# Side-chain chemistry at a minibinder interface with a Frankia mutT-like protein

A charged protein surface is already well solvated, so a binder must replace the water it displaces with partners of suitable charge and shape. The site considered here, on a putative mutT-like protein from Frankia, posed this problem with a mixture of carboxylates, arginines and a few nonpolar groups. The binder was a helical minibinder of 88 residues.

Target sequence: MARRDFYNDPAAPKPNSIVPAATVVVPDERGRVLLIRRSDNGRWALPGGQMEVGESLPEAAAREVGEETGLTVEIIGILGTYTDPRHVIAYDDGEVRQQFAVCFEARVTGGTLLADGSEAKEARFVAVEELDTLNLHPSMRLRVDHFFARQSTPYLG

Starting binder: EPLLEAYFTIREGLRQTSNPETRRVVRAKLKEAMAALNSRGVNLAAADAGAIRVLEELIEYARRNGIPYLEEMFEKSLREVREGQAAQ

Folding the sequences together gives this model.
Amino acid sequence: MARRDFYNDPAAPKPNSIVPAATVVVPDERGRVLLIRRSDNGRWALPGGQMEVGESLPEAAAREVGEETGLTVEIIGILGTYTDPRHVIAYDDGEVRQQFAVCFEARVTGGTLLADGSEAKEARFVAVEELDTLNLHPSMRLRVDHFFARQSTPYLG
Amino acid sequence: EPLLEAYFTIREGLRQTSNPETRRVVRAKLKEAMAALNSRGVNLAAADAGAIRVLEELIEYARRNGIPYLEEMFEKSLREVREGQAAQ
């Protein structure tokens, strides 16, 4: 396995790296949220990924949604920061990345879901009531919960 | 569906590496894979050929640069695309 995710795990290796990343909550008009399913482990997540050299973080957020789902979005706000040092990803090359994510809210402005109509559904809008049945990472569930809580200021984590 | 699965495999390969140069190469190929995927409704044979070429190039890159987990992942994907093509 090329990478391992540790979340509040005392066995986590000591971090040696921090890389900015974005995740994005994209609701639809029915109160569902856009999620993707990781093909390597079947775990569900918000669309997102690391910021690359030469782009702003909102640009990275919109790019990741497009690549992962086929949808075009406009970034409309910041949901919060998610920088818990107990969330660590270890790579086979020796990088141990402490997570640093900004989560955005976005709205759909175009595109068509890449996996729409497939039973495997690599990306789809998921109802709040279905969330407990999914293998959704705790940090991703926290972000979705914060979105539905309608907080007046961004979450500081 | 083999071409869609290939696209997502290349996308997942991007998530599995932190190396900036490898990420640039895989991302460039991901764009080519999307173009192949989008053409499948117009010309399936050309779409299959495009996806195969992208995967072959990624396998060669991974092999040349000593990245066995990407090489393995993309080789599996290539076999699946070829099996889907042969079943037509």

All structures and binding outcomes described here were computed, not measured. Each candidate was made from, and compared with, the best design so far, called the incumbent. Edits always refer to binder residues.

## Candidate 1: N19K

The binder's N19, in the loop after helix 1, had no steady contact with the target. The N19K change was predicted to help binding, and this candidate became the incumbent.

The lysine lay against target D93 and formed a salt bridge, which probably explained the gain. Nearby, binder R15 and Q16 gained backbone-mediated hydrogen bonds with target R3.

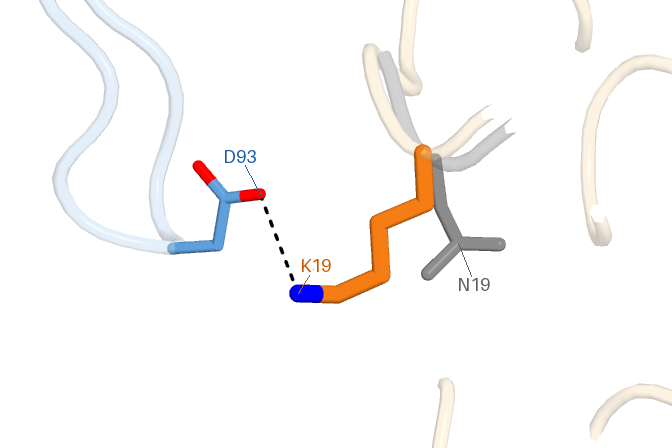
N19K beside target D93, with the old side chain gray, the new one orange and the target's residues blue. Throughout, dashed lines are the polar contacts of just the one model drawn; some don't hold up in repeat predictions, and the text doesn't count them.

## Candidate 2: S18F

S18F replaced a loop serine that rested on target Y91 and hydrogen bonded to target D93 and E95. The bottom line was much poorer predicted binding.

No reliable bound arrangement emerged. Phenylalanine both removes a hydroxyl and adds a large ring, and the ring may have been too bulky for this spot.

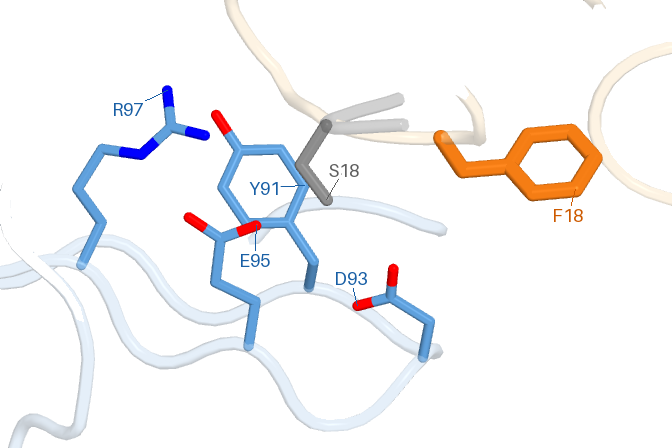
S18F overlaid on the earlier design's pose, with target Y91, D93, E95 and R97.

## Candidate 3: R23Y

In helix 2, binder R23 lay against target Q50 and paired with target E52. Carrying R23Y, the binder was expected to be far weaker than the incumbent.

The variant could not be placed on the target with confidence. Tyrosine can hydrogen bond but has no positive charge, so the loss of the salt bridge was a likely cause.

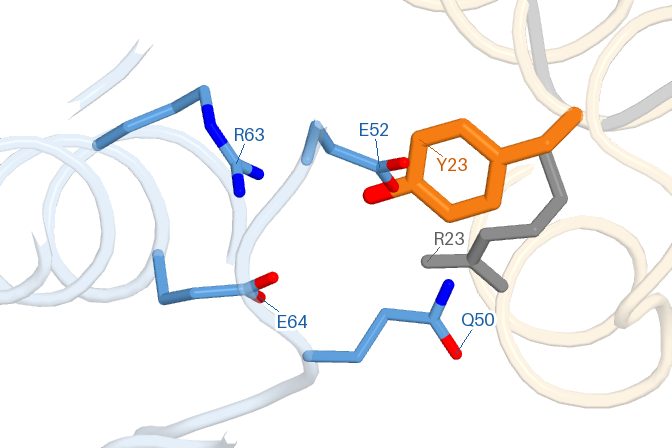
R23Y overlaid on the earlier design's pose, with target Q50, E52, R63 and E64.

## Candidate 4: L4R, Q16D and M34R

L4R in helix 1 and M34R in helix 2 replaced two residues touching target L114. Q16D replaced a helix 1 glutamine that contacted target A2 and hydrogen bonded to the backbone of target A2 and R3. The computed effect was strongly unfavorable for binding.

The binding geometry was uncertain. Burying new charges may have been costly, and aspartate lacks glutamine's reach and its donor group, but no single edit could be blamed.

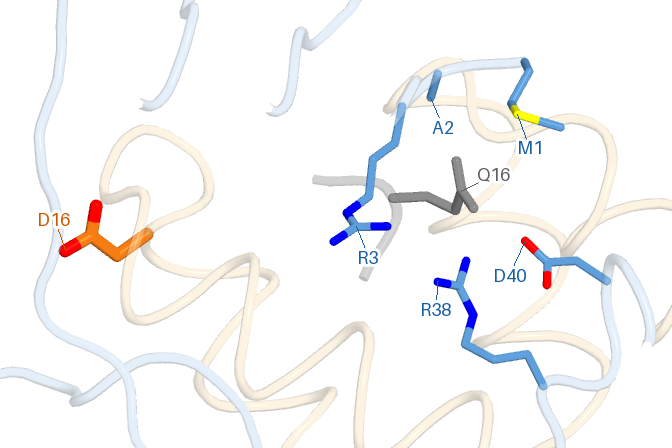
Q16D overlaid on the earlier design's pose, with target M1, A2, R3, R38 and D40.

## Candidate 5: E5D and S18A

E5D shortened a helix 1 residue with no steady target contact, while S18A removed the hydroxyl of the serine that engaged target Y91, D93 and E95. In this variant, the modelled interaction was strengthened, and both edits were carried forward.

Binder A18 sat against target Y91 and E95, and D5 only grazed target K121. The serine's hydrogen bonds were apparently dispensable, perhaps because water served those carboxylates equally well. The gain nevertheless belonged to the pair of edits.

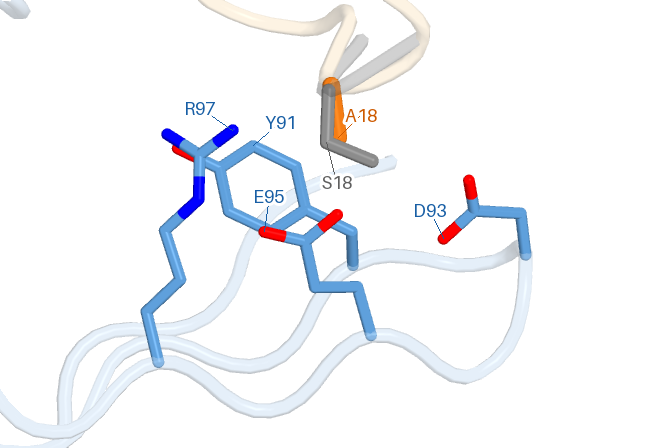
S18A with target Y91, D93, E95 and R97.

## Candidate 6: E12G and L30F

E12G removed a helix 1 glutamate lying against the like-charged target D40, and L30F enlarged a helix 2 leucine resting on target E67. The double change was predicted to hurt binding severely.

There was no dependable model of the complex. Any relief of repulsion may have been outweighed by glycine's tendency to loosen a helix, or by crowding from the new ring.

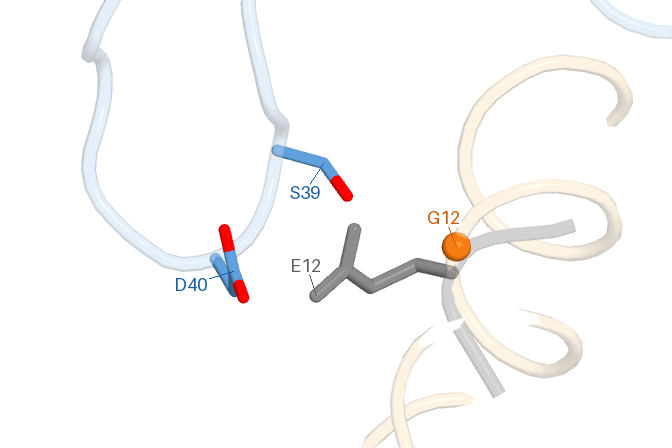
E12G with target S39 and D40.

## Candidate 7: T17V and A18I

T17V and A18I made the loop more hydrophobic. Binder T17 had brushed target Y91, and A18 had contacted target Y91 and E95. The net prediction was far poorer binding.

V17 found no steady partner, I18 kept only target E95, and binder R15 lost its packing against target R3 and R38. The branched isoleucine may have displaced the loop and its neighbors, although valine could also have contributed.

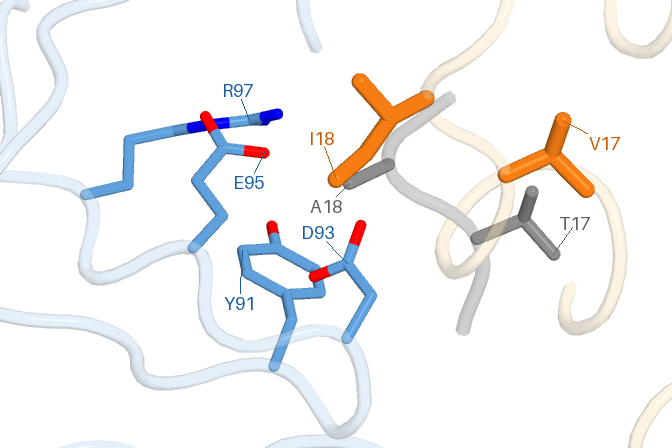
A18I and T17V with target Y91, D93, E95 and R97.

## Candidate 8: I10L, T17V and K19N

I10L altered a helix 1 residue with no steady target contact. T17V and K19N altered loop residues that lightly touched target Y91 and D93, respectively. With these edits, the binder was expected to be much weaker than the incumbent.

Its position on the target was unresolved. K19N reversed an earlier favorable edit, and T17V had now appeared in two losing candidates, so either was a plausible contributor.

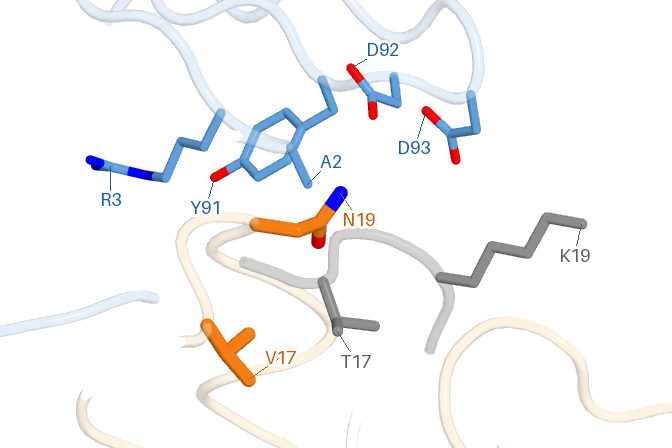
T17V and K19N overlaid on the earlier design's pose, with target A2, R3, Y91, D92 and D93.

## Candidate 9: T17S, M34R and D48F

T17S trimmed the loop residue grazing target Y91, M34R replaced the methionine on target L114, and D48F changed a helix 3 residue with no steady target contact. The computed effect was favorable for binding, and all three edits entered the incumbent.

Binder R34 kept the contact with target L114 and added a hydrogen bond to the backbone of target G66. S17 still grazed target Y91, F48 found no partner, and binder K19 settled against target D93. Arginine plausibly suited this spot because it joins a nonpolar stem to a hydrogen-bonding tip, but its contribution was not isolated. Its presence here suggested that candidate 4 had suffered from its other edits, or from their combination with M34R.

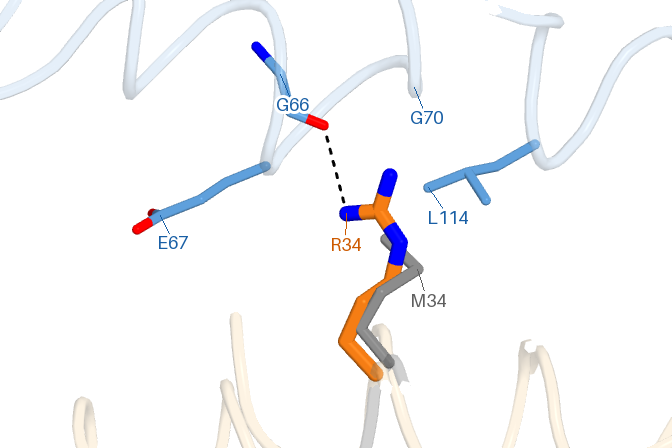
M34R with target G66, E67, G70 and L114.

## Candidate 10: R23Y and R27E

R23Y and R27E replaced two helix 2 arginines paired with target E52. Binder R27 also bridged to target E67 and lay near target R63. In this variant, the modelled interaction was greatly weakened.

No trustworthy pose was found. R23Y had already been damaging alone, and R27E probably added repulsion by facing two target glutamates with a third.

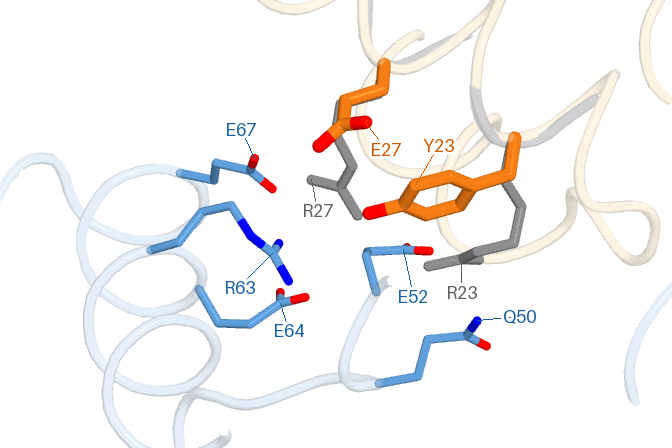
R27E and R23Y overlaid on the earlier design's pose, with target Q50, E52, R63, E64 and E67.

## Candidate 11: Q16E, S17E and K19E

Q16E, S17E and K19E put glutamates at the end of helix 1 and in the loop, where the old residues had touched target A2, Y91 (lightly) and D93, respectively. These changes were predicted to hurt binding badly.

The new contacts could not be assigned. Repulsion seemed likely, since three carboxylates had been added to a segment facing target D93 and E95.

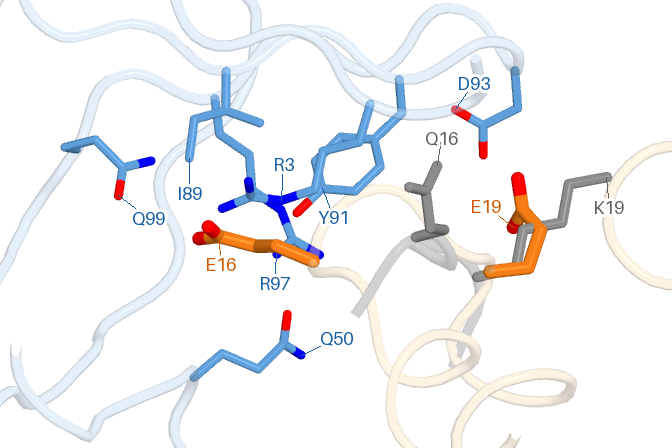
Q16E and K19E overlaid on the earlier design's pose, with target residues including R3, Y91, D93 and R97.

## Candidate 12: R15Y, Q16D and R34V

R15Y replaced a helix 1 arginine that paired with target D40 and lay against target R3 and R38. Q16D altered the residue on target A2, and R34V the one engaging target G66 and L114. The bottom line was a large drop in predicted binding.

The complex was poorly defined. Tyrosine could not keep the salt bridge, nor could valine's side chain keep the hydrogen bond, so several losses may have added together.

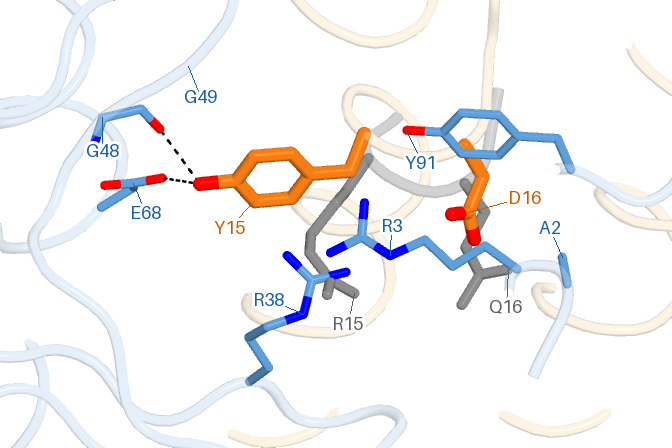
R15Y and Q16D with target residues including A2, R3, R38 and E68.

## Candidate 13: F8W

In helix 1, binder F8 rested on target L114, A115 and K121. Carrying F8W, the binder was expected to be weaker than the incumbent.

Tryptophan retained target L114 but exchanged the other two partners for target E68 and E122. The larger ring apparently fitted this small nonpolar patch less well and extended toward carboxylates, which are costly to shield from water.

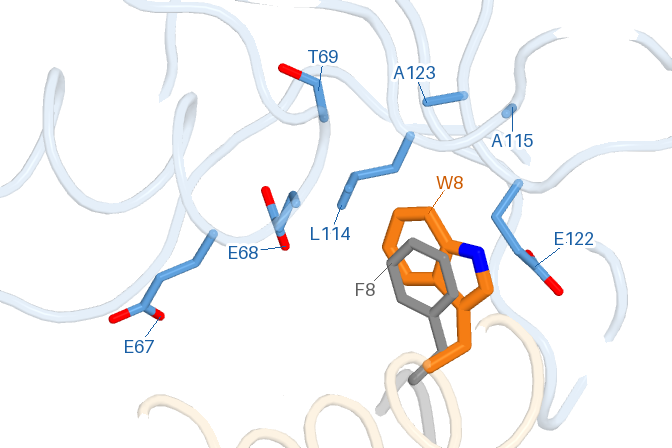
F8W with target residues including E68, L114, A115 and E122.

## Candidate 14: S17T and A18Q

S17T restored a methyl group to the loop residue skimming target Y91, and A18Q lengthened the one lying on target Y91 and E95. The computed effect on binding was highly unfavorable.

Q18 hydrogen bonded to target R97 in place of the old packing, and T17 had no steady contact. Binder R15 left target R38 and D40 for target E68, while binder Q16 lost target A2. New packing of binder R11 on target E67 and binder R27 on target R63 did not compensate. Extra bulk in the loop again seemed to have shifted the wider interface.

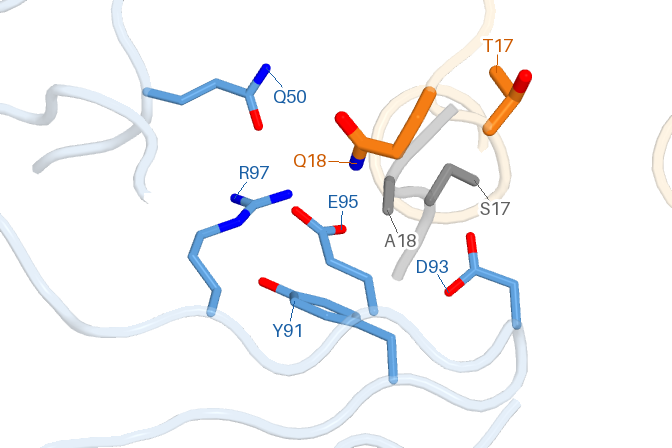
A18Q and S17T with target Q50, Y91, D93, E95 and R97.

## Candidate 15: R15L, Q16G and R27H

R15L removed the arginine paired with target D40, Q16G the side chain at target A2, and R27H the arginine bridging target E52 and E67. In this variant, the modelled interaction was sharply weakened.

No convincing placement emerged. Leucine is uncharged, and histidine is short and mostly neutral, so salt bridges were probably lost from both helices. Glycine may also have frayed helix 1.

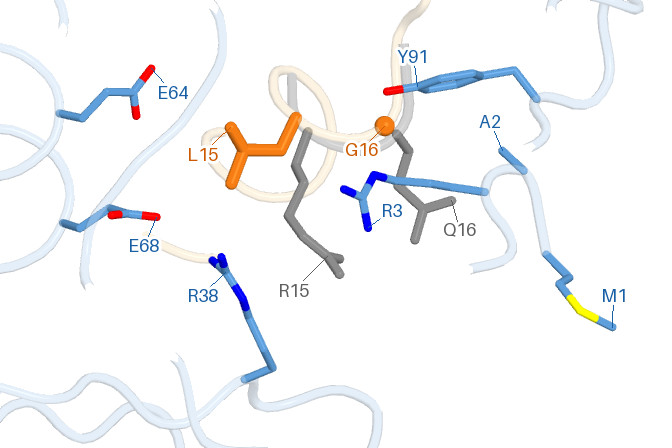
R15L and Q16G overlaid on the earlier design's pose, with target residues including A2, R3, R38 and E68.

## Candidate 16: L4H, Y7E and R27I

L4H replaced the leucine on target L114 and A115. Y7E replaced a helix 1 tyrosine that touched target L114 and hydrogen bonded to the backbone of target E67. R27I removed the arginine paired with target E52 and E67. Together the changes were predicted to hurt binding greatly.

The pose was too uncertain to interpret. Chemical mismatch was a reasonable inference, with polar groups brought to a nonpolar patch and a hydrocarbon to an acidic one.

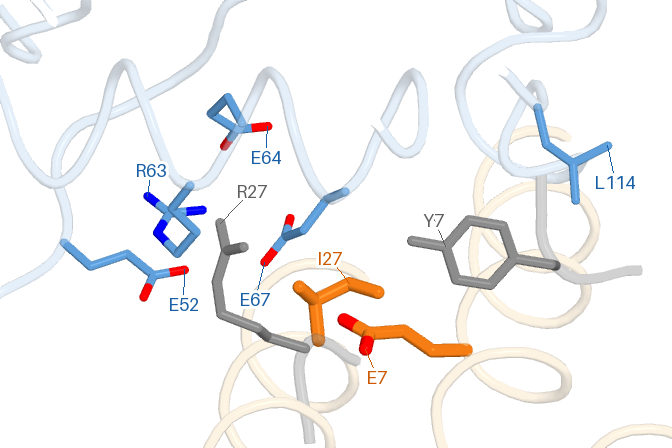
R27I and Y7E with target E52, R63, E64, E67 and L114.

## Candidate 17: E12Y, S17H and A18I

E12Y replaced the glutamate near target D40, S17H the serine grazing target Y91, and A18I the alanine on target Y91 and E95. The net prediction was poorer binding.

Y12 lay against target S39 and D40, and H17 contacted target Y91 while hydrogen bonding to target D93 and E95. However, I18 had no steady partner. Binder R15 traded target R3 and D40 for target E68, and binder R27 gained packing on target R63. Histidine may have partly compensated for an ill-fitting isoleucine, though the edits could not be separated.

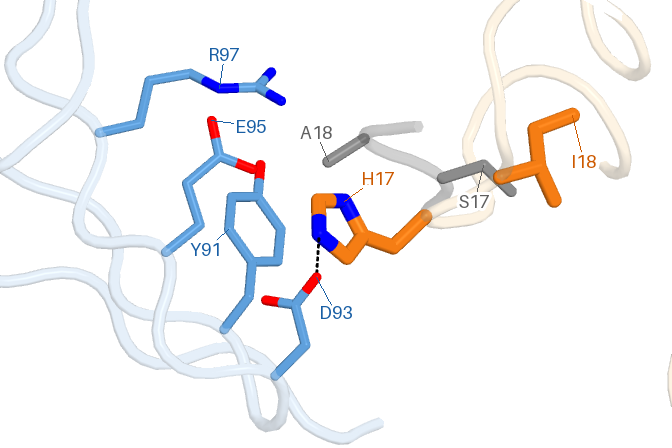
S17H and A18I with target Y91, D93, E95 and R97.

## Candidate 18: R15M

R15M replaced the arginine that paired with target D40 while lying against the like-charged target R3 and R38. With this edit, the binder was expected to be far weaker than the incumbent.

No reliable complex was obtained. Methionine keeps much of arginine's length, so the charged, hydrogen-bonding tip was probably what mattered, despite its positive neighbors.

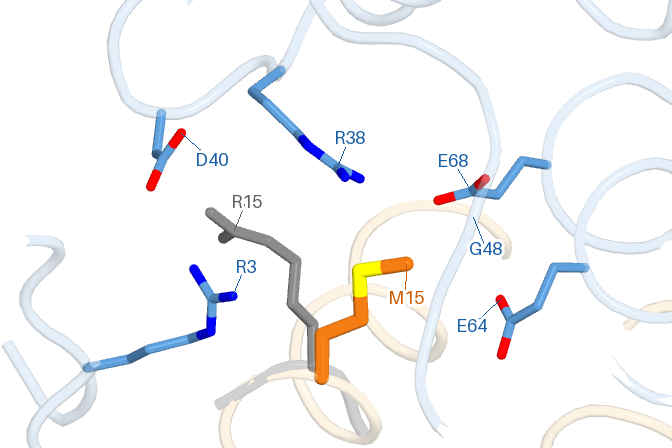
R15M overlaid on the earlier design's pose, with target R3, R38, D40, G48, E64 and E68.

## The final incumbent

Candidate 9 was the best overall, with predicted binding far better than that of the starting design and a confidently modelled interface. It carried E5D, T17S, S18A, N19K, M34R and D48F.

Final binder: EPLLDAYFTIREGLRQSAKPETRRVVRAKLKEARAALNSRGVNLAAAFAGAIRVLEELIEYARRNGIPYLEEMFEKSLREVREGQAAQ

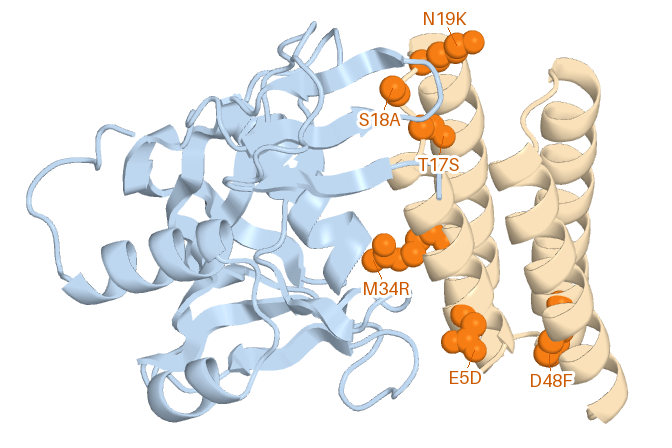
The whole final complex, with the target pale blue, the binder pale orange and the side chains that differ from the start as orange spheres.

## What this target wants from a binder

The predictions favored long, positive side chains facing the target's carboxylates. Single edits supported binder R15 at target D40, K19 at target D93 and R23 at target E52. Binder R27 bridged target E52 and E67 but was changed only alongside other residues, and binder R11, which engaged target E64, E67 and E68, was never varied.

Around target L114, the favored design offered nonpolar surface from binder L4, Y7 and F8, with phenylalanine preferred to tryptophan. Binder Y7 and R34 combined packing there with hydrogen bonds to the target's backbone. Elsewhere it kept binder Q16 and Y69 on target A2, and binder L30 on target E67. Beside target Y91, the predictions favored small loop residues, serine at binder position 17 and alanine at 18.

They disfavored bulk at position 18, an acidic loop and the removal of interface arginines. Combinations that put glycine in helix 1, or charged or more polar residues at positions 4 and 7, also fared badly. A new hydrogen bond was no guarantee of better predicted binding when existing contacts were lost along with it.